# Side-chain requirements of a nanobody against an actinomycete glutathione S-transferase domain protein

The starting design is a 118-residue nanobody that sits across helices and loops of a glutathione S-transferase domain protein from Actinomycetes.

Target sequence: MAAHHCELLAHICGEAEWLAAQASSAHTPPSLEEVGFIHLSAPRQVHVPANLLYAGRDDLVLLLVEPGRIEAPIRWEQGVPPAADGSLFPHLYGPLPCAAVRGARPYRPGPDGAFAPLEL

Starting nanobody: QVQLVETGGGLVQPGGSLKLSCAASGSLSDLAALGWYRQAPGKQRELVATMASNDITDSEDSVKGRFTISRDNAKNTVYLQMNSLKPEDTAVYYCNAIDRERPYIEYWGQGTQVTVSS

In silico complex, binder last:
């Protein structure tokens, strides 16, 4: 029951999306309306969807998210697409308040063209 | 809205080969994270092979060296070449893809049955 306040989650979005979220105090990407949740990752997972879905993008931002500052439910569910190792991914069933974002940084692939595991 | 249709399944003897096809109703350039999954009776659906948006492929350990995912952009078709088939490969095989512009929308085919039996 003791909170793991130092355990952060990660979210990938576009630079323009993050700018818009800051203007409105919450991040409400289209996935929330269209499929009901926002895709999050554990920090150790985030390079997996990045490499799978976002190759060639140079406009990404990685948000570090404190789940304890989020009111909406976070459910650990099968990823989209499902992960090879059966790992679950955190899905946020509501808006991501900007107050829950502890950091935002450009998220770019390394020299080999691949996104590396996140080091915090 | 993209439709995916699998073909090429069937009955094959152990050691045999099959090539599955997944025809997409639109351009493959509009899709990311192309994949093949399978589900045996009473089991959960499991990943077989993927092709990432940068065209790097990966496959599940039990099929490594035997199964190869590929694509033909001119035909808007994704393939799974299956060699050295074993009875434990018996399953319904599903094609999967993610929308490139909306990478939270996934598309599934209806599946094609592969049965490996002597």
């Amino acid at each position: 029951m003791a909170a793991h306040h130092c355990e952060l989650l990660a979210h990938i979005c576009g630079e323009a999306e993050w700018l818009a979220a800051q203007a409105s105090s919450a991040h409400t990407p289209p996935s929330l309306e269209e499929v009901g949740f926002i895709h999050l990752s554990a920090p150790r997972q985030v390079h997996v969807p990045a490499n799978l879905l976002y190759a060639g993008r140079d406009d990404l931002v990685l948000l570090l998210v404190e789940p304890g500052r989020i009111e909406a439910p976070i459910r650990w569910e099968q990823g989209v697409p499902p992960a090879a190792d059966g790992s679950l991914f955190p899905h946020l069933y509501g808006p991501l308040p900007c107050a829950a974002v502890r950091g935002a940084r450009p998220y770019r692939p390394g020299p080999d063209g691949a996104f590396a595991p996140l080091e915090l | 809205q993209v439709q995916l249709v699998e073909t090429g399944g069937g009955l094959v003897q152990p050691g045999g080969s099959l090539k599955l096809s997944c025809a997409a109703s639109g351009s493959l350039s509009d899709l990311a994270a192309l994949g093949w999954y399978r589900q045996a009776p009473g089991k959960q659906r499991e990943l077989v092979a993927t092709m990432a948006s940068n065209d790097i492929t990966d496959s599940e350990d039990s099929v490594k060296g035997r199964f190869t995912i590929s694509r033909d952009n001119a035909k808007n078709t994704v393939y799974l070449q299956m060699n050295s088939l074993k009875p434990e490969d018996t399953a319904v095989y599903y094609c999967n893809a993610i929308d490139r512009e909306r990478p939270y929308i996934e598309y599934w085919g209806q599946g094609t049955q592969v049965t490996v039996s002597s």

Numbering runs sequentially along each chain, without an antibody scheme. All structures and outcomes are computed predictions, with no laboratory measurement behind them.

The binder's CDR1 and CDR2 cover the target's Leu52, Leu53 and Ala55. From CDR3, Arg102 and Tyr104 reach target Glu34, while framework residues Tyr37, Leu47 and Trp108 meet the target loop bearing Pro82 and Ala84. Each mutant is built on, and compared with, the best design so far, called the reference. Mutations always refer to the binder.

## 1. A52V, R102H and P103L

The A52V, R102H and P103L mutant has a predicted affinity far below that of the reference. No reliable pose emerges. In the reference, Ala52 lies against target Leu52, Arg102 forms a salt bridge with Glu34, and Pro103 rests on Leu53 and Tyr54. Histidine, shorter and mostly neutral, probably replaces arginine poorly, but the three effects cannot be separated.

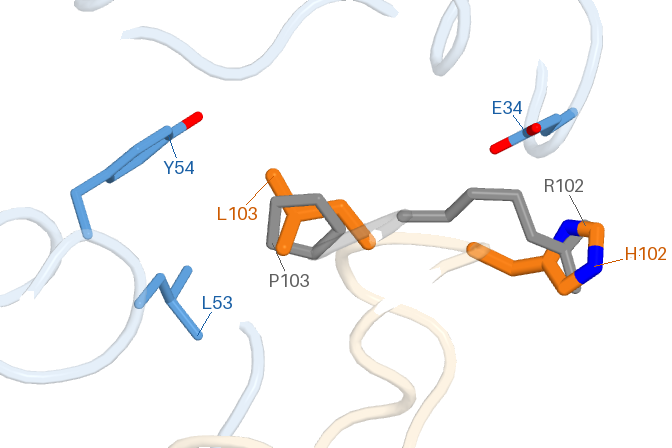
P103L and R102H beside target Glu34, Leu53 and Tyr54, with old side chains gray, new ones orange and target residues blue. These views use one predicted model apiece and draw its polar contacts as dashes; only those that persist from model to model count as bonds in the text.

## 2. S53I, R102Y and Y104P

The S53I, R102Y and Y104P mutant is expected to be far less able to bind, and its placement is uncertain. It gives up Ser53's hydroxyl near the target backbone at Leu52 and Ala55, Arg102's charge, and Tyr104's ring, which packs against Pro30, Ser31, Glu34, Val35 and His39.

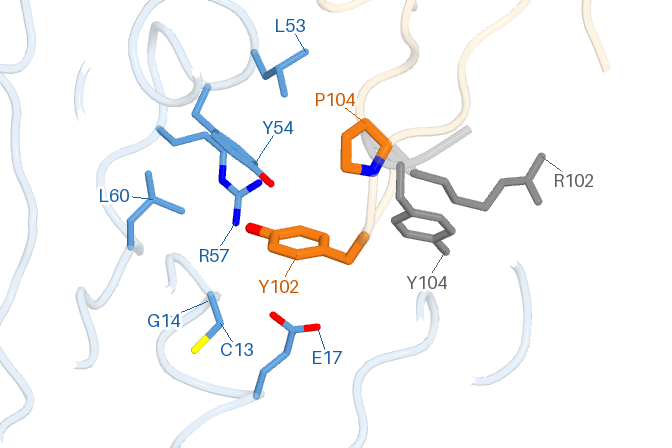
R102Y and Y104P overlaid on the reference pose, with target residues including Leu53, Tyr54 and Arg57.

## 3. I56R and E106A

If I56R and E106A are introduced, the predicted verdict for binding is improvement. Ile56 has no stable contact, whereas Arg56 grazes target Asp112, Gly113 and Ala114. Ala106 retains only a trace of the glutamate's packing on Val80, and Ser53 loses its hydrogen bonds. These contacts hardly explain the gain, though both mutations make the binder more positive, which may suit an acidic target. This mutant becomes the reference.

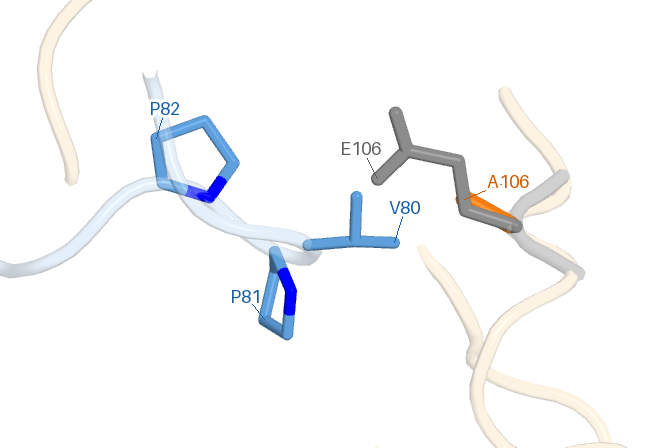
E106A beside target Val80, Pro81 and Pro82.

## 4. T50N

If the binder takes on T50N, its engagement will likely be enhanced. In CDR2, Thr50 only brushes target Leu52, while Asn50 packs against it. Asparagine reaches slightly farther and is unbranched at the beta carbon, so the benefit may be one of fit. T50N is carried forward.

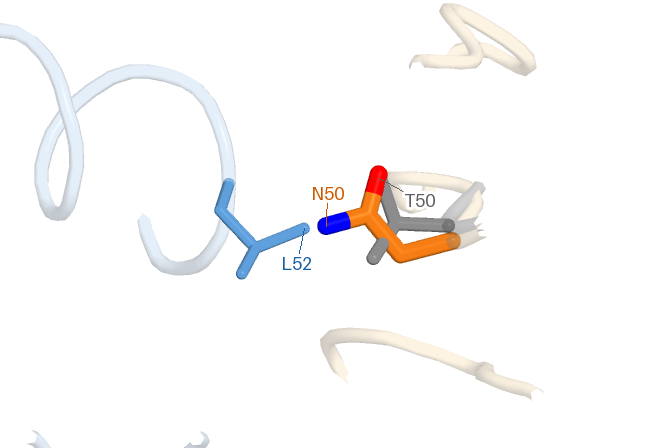
T50N beside target Leu52.

## 5. R56A and I105Q

With R56A and I105Q, predicted affinity is much lower. Ala56 loses the arginine's light contacts, by now with target Asn51 and Ala114, and Gln105 skims Glu34 but no longer Val35. The pose shifts: Tyr104 gains Leu53 and Val80, but Tyr37's hydrogen bond to the Pro82 backbone disappears, as does packing by Ile98 on Pro81 and Pro103 on Leu53. Peripheral residues may thus help position the central ones.

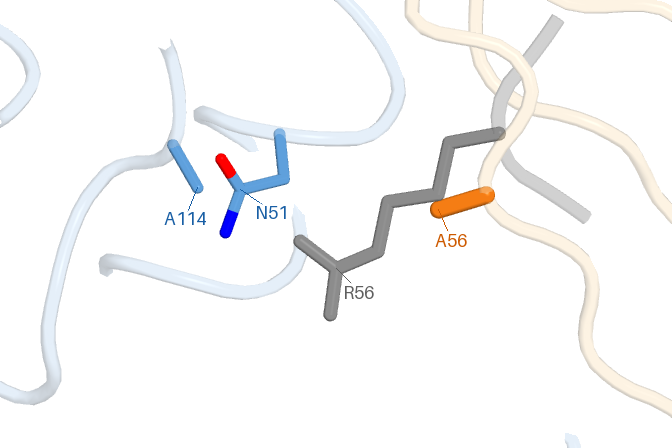
R56A beside target Asn51 and Ala114.

## 6. A32Y, M51I and R102H

The A32Y, M51I and R102H mutant is predicted to bind far less well, and no dependable pose is found. Ala32 in CDR1 sits against target Leu53, where tyrosine may lack room, and Met51 only grazes Leu52. The arginine that pairs with Glu34 is also removed again.

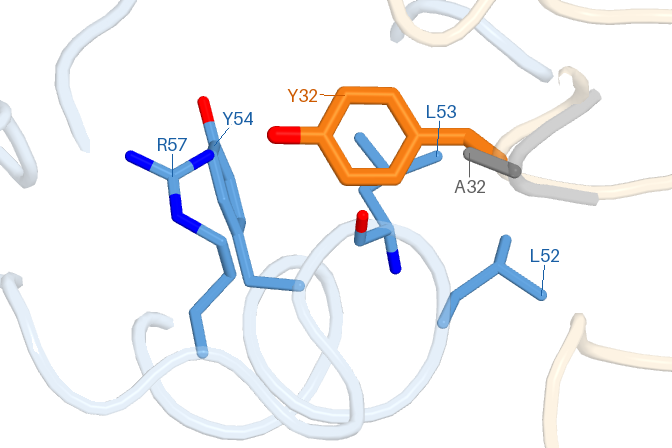
A32Y overlaid on the reference pose, with target Leu52, Leu53, Tyr54 and Arg57.

## 7. N96L, I98Y and P103V

With N96L, I98Y and P103V, the computed verdict is essentially no change. Leu96 loses the asparagine's faint contact with target Pro81, Tyr98 keeps Leu53 but trades Pro81 for Val80, and Val103 still covers Leu53 and Tyr54. The binder shifts, so that Leu47 moves from Ala84 to Pro82, displacing Tyr37, while Ser53 hydrogen-bonds to the Ala55 backbone and Arg102 meets Pro30. Gains and losses appear to cancel, and the reference stays.

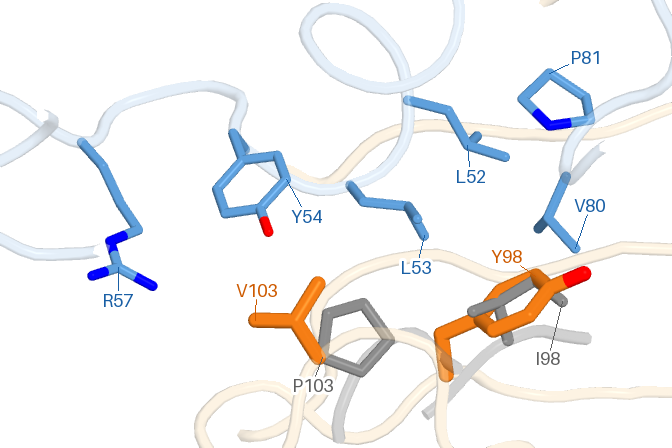
I98Y and P103V with target residues including Leu53, Tyr54, Val80 and Pro81.

## 8. S53N, N96K and Y104F

If the binder takes on S53N, N96K and Y104F, engagement will likely be severely impaired. The mutant has no trustworthy pose. Phenylalanine cannot make Tyr104's hydrogen bond to target Glu34, Lys96 would bring a charge near nonpolar Pro81, and Asn53 adds bulk beside Ala55. Any of these may contribute.

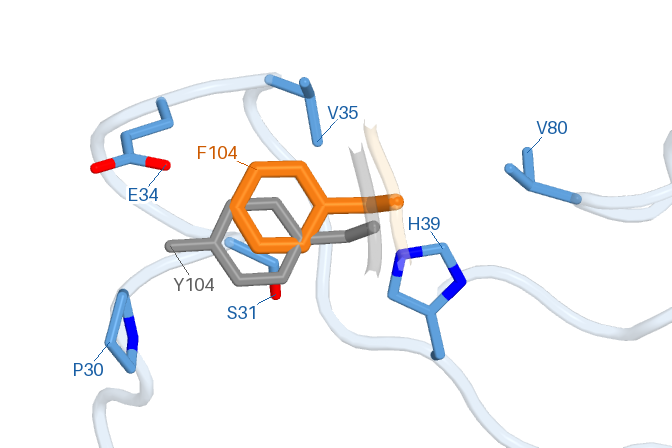
Y104F with target Pro30, Ser31, Glu34, Val35, His39 and Val80.

## 9. A52V, N54D and R102Y

The modelled affinity of the A52V, N54D and R102Y mutant is far lower than the reference's. The mutant enlarges the residue against target Leu52, charges the one against Ala55, and removes Glu34's salt-bridge partner. Like every earlier mutant lacking Arg102, it cannot be placed with confidence, although that residue is never changed alone.

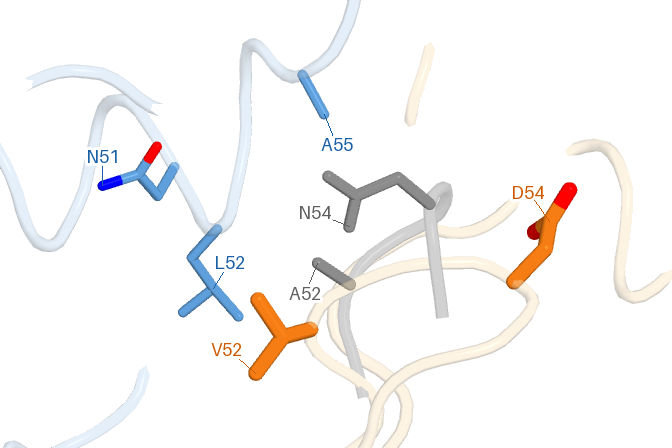
A52V and N54D beside target Asn51, Leu52 and Ala55.

## 10. D58Y, I98M and I105Y

D58Y, I98M and I105Y are expected to leave the binder much less able to bind. It adopts a different pose, in which Met98 leaves target Leu53 and Pro81 for Glu15, Trp18 and Leu19, and Tyr105 grazes Gln22. Position 58 remains out of steady contact. The new CDR3 side chains may fit the original site poorly.

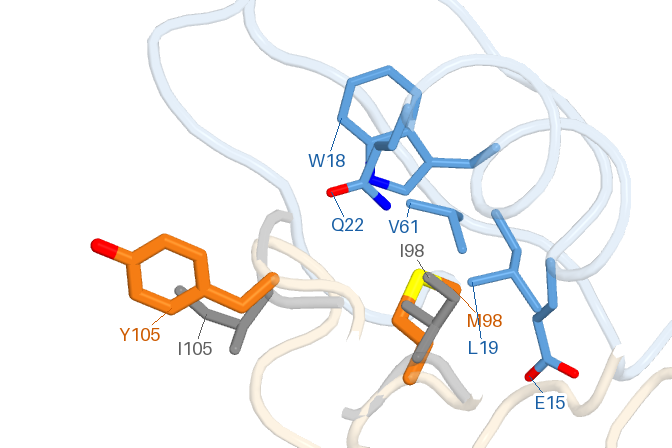
I98M and I105Y with the reference binder overlaid on the new pose, near target Glu15, Trp18, Leu19 and Gln22.

## 11. N50T, D58E and P103I

If N50T, D58E and P103I are introduced, the predicted verdict is strong impairment. Thr50 loosens the packing on target Leu52, undoing the gain of mutant 4. Ile103 keeps Leu53 and Tyr54, and Glu58 makes no lasting contact. Losing proline may free the CDR3 backbone, but valine was tolerated there in mutant 7, so the size of the loss is unexplained.

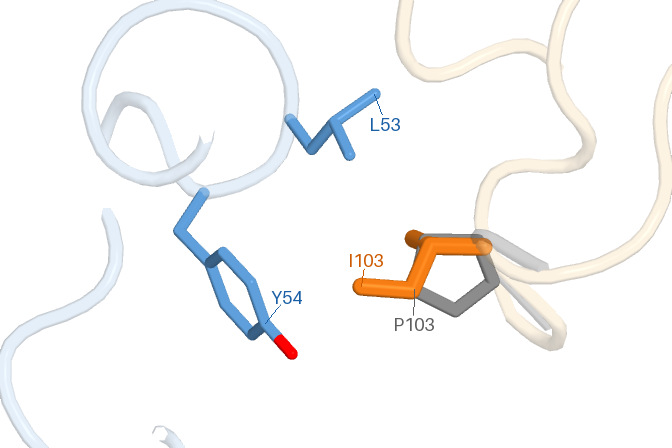
P103I beside target Leu53 and Tyr54.

## 12. A52V and S53D

With A52V and S53D, engagement will likely be greatly impaired. Val52 packs on target Asn51 instead of Leu52, and Asp53 loses the serine's slight contact with Ala55. Ala32 and Asn50 also part from their leucines, and Tyr37 loses its hydrogen bond. Valine may be too bulky here, consistent with all three mutants carrying it.

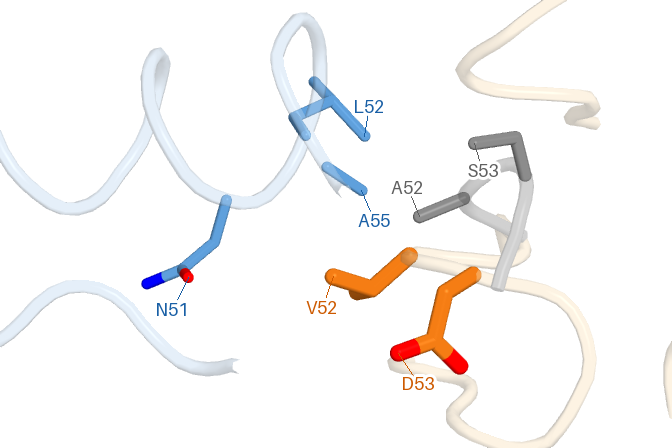
A52V and S53D beside target Asn51, Leu52 and Ala55.

## 13. N50T, D58N and A106S

The computed affinity of the N50T, D58N and A106S mutant is much lower. Yet Thr50 packs on target Leu52 this time, Asn58 has no stable partner, and Ser106 brushes Val80 as alanine does. The contacts do not account for the loss, although mutant 4 casts suspicion on threonine.

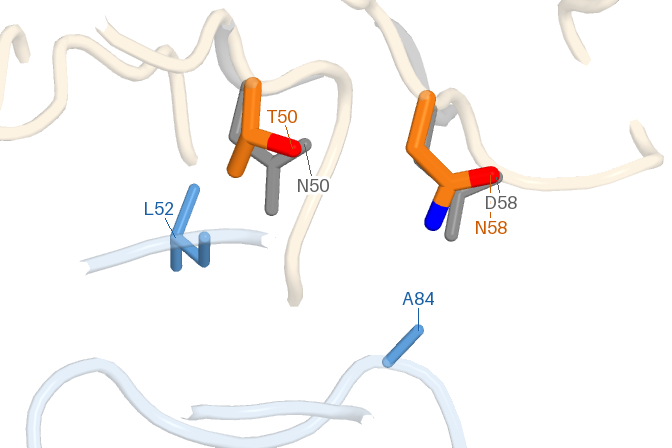
N50T and D58N with target Leu52 and Ala84.

## 14. S53D and N54Y

The S53D and N54Y mutant is predicted to be less able to bind. Tyr54 preserves the asparagine's packing on target Ala55, and Asp53 now packs there too. The added contact may be outweighed by the cost of placing a carboxylate against a nonpolar residue and backbone carbonyls.

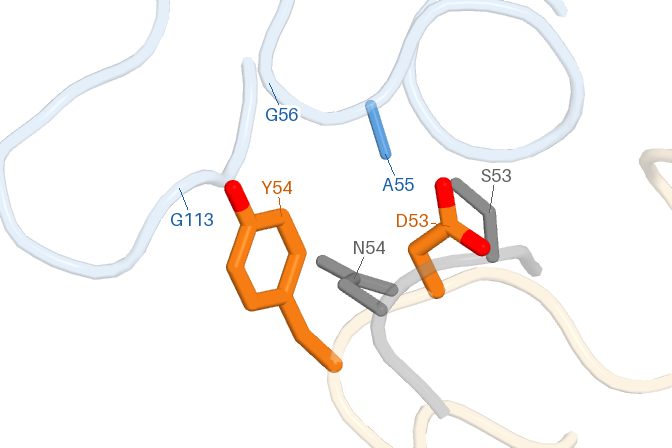
S53D and N54Y near target Ala55, Gly56 and Gly113.

## 15. D55G

If D55G is introduced, the computed verdict is about no change. Neither aspartate nor glycine at this CDR2 position holds a contact with the target, so the side chain appears dispensable. The reference is retained.

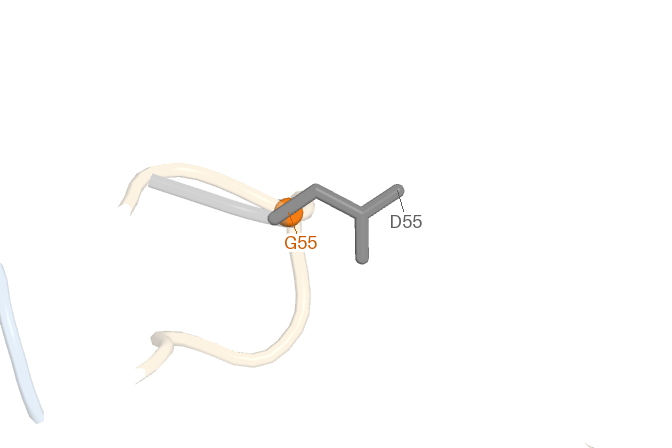
D55G, with no target residue close enough to be drawn.

## 16. Y104F

If the binder takes on Y104F alone, engagement will likely be impaired. Without the hydroxyl, the hydrogen bond to target Glu34 is gone. The ring keeps His39 but leaves Pro30, Ser31, Glu34 and Val35 for Pro49 and Leu53, suggesting that a polar group holds it in place.

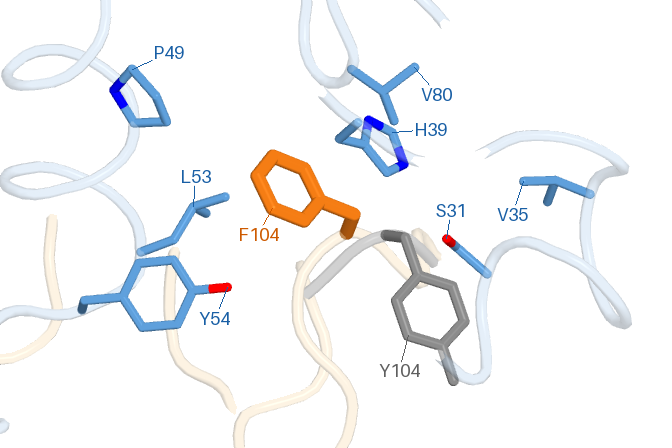
Y104F with target residues including Val35, His39, Pro49 and Leu53.

## 17. D58F and Y104H

With D58F and Y104H, the predicted affinity falls below that of the reference. Phe58 gains packing on target Ala84, and His104 reproduces the tyrosine's contacts, including the bond to Glu34. No lost contact explains the result. The smaller ring may fill the site less well, or Phe58 may carry a cost.

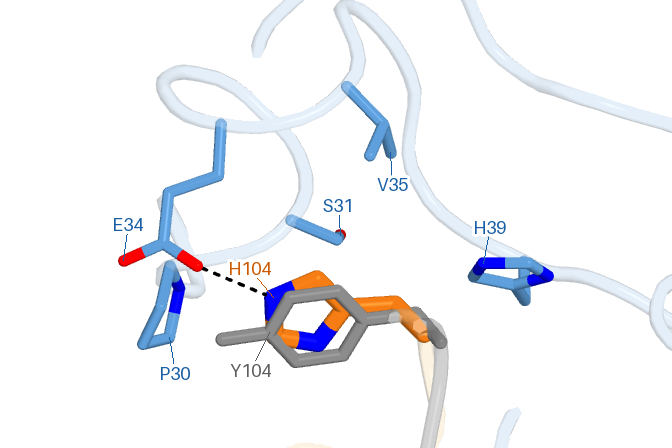
Y104H with target Pro30, Ser31, Glu34, Val35 and His39.

## 18. L31F, D58N and N96I

L31F, D58N and N96I are expected to leave the binder better able to bind. Positions 31 and 58 have no steady contact before or after, whereas Ile96 packs on target Pro81, which asparagine only skims. A hydrocarbon side chain against the proline ring is a plausible cause, though it is not isolated and Leu96 made no such contact in mutant 7. This mutant becomes the reference.

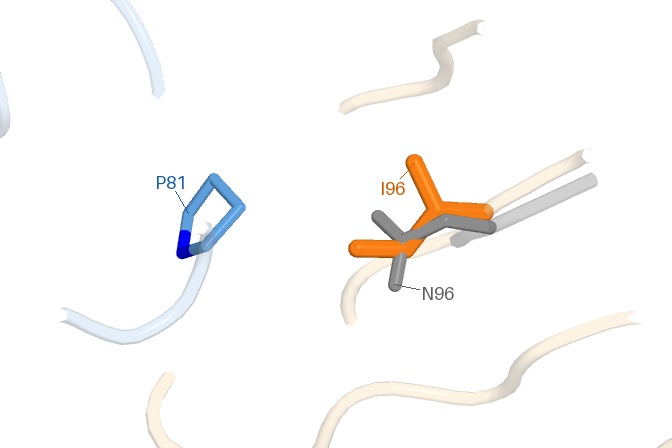
N96I beside target Pro81.

## 19. N50T, D55G and I96N

If N50T, D55G and I96N are introduced, the predicted verdict is impairment. Packing on both target Leu52 and Pro81 fades to a light touch, while position 55 stays clear. Since D55G was neutral alone, the loss probably arises from one or both reversions. The reference stands.

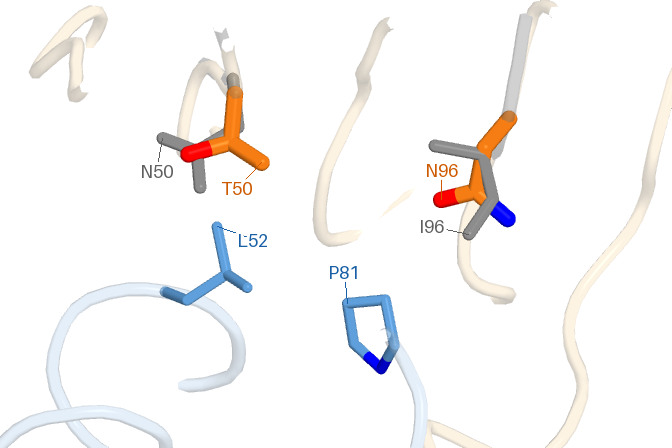
N50T and I96N with target Leu52 and Pro81.

## The final design and what the target favors

The best design is mutant 18, carrying L31F, T50N, I56R, D58N, N96I and E106A. Its interface is modelled with confidence, and its predicted binding is far better than that of the starting design.

Final nanobody: QVQLVETGGGLVQPGGSLKLSCAASGSLSDFAALGWYRQAPGKQRELVANMASNDRTNSEDSVKGRFTISRDNAKNTVYLQMNSLKPEDTAVYYCIAIDRERPYIAYWGQGTQVTVSS

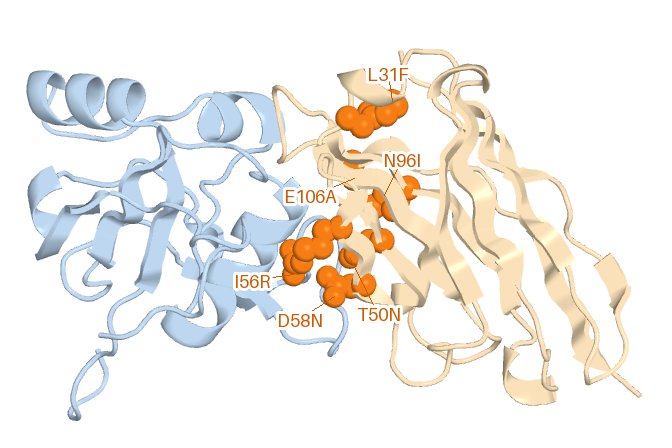
The final complex, with the target pale blue, the binder pale orange and side chains that differ from the start as orange spheres.

The predictions favor a binder that covers three patches. At target Glu34 and its neighbors, they favor arginine at binder position 102 for the salt bridge and tyrosine at 104, which combines a large ring with a hydrogen-bond donor. At target Leu52 to Ala55, they favor compact side chains: alanine at 32, 33 and 52, asparagine at 50 and 54, and proline at 103. At the target's Pro81 to Ala84 loop, they favor hydrophobic packing from Ile96, Ile98, Leu47 and Trp108, with Tyr37 bonding to the Pro82 backbone. Arg56 and Ala106 are favored as a pair, while position 55 appears tolerant.

The clearest choices to avoid are threonine at 50 and phenylalanine at 104, each compared alone. Replacing Arg102, or placing valine at 52 or aspartate at 53, is also disfavored, though only on evidence from combined mutations.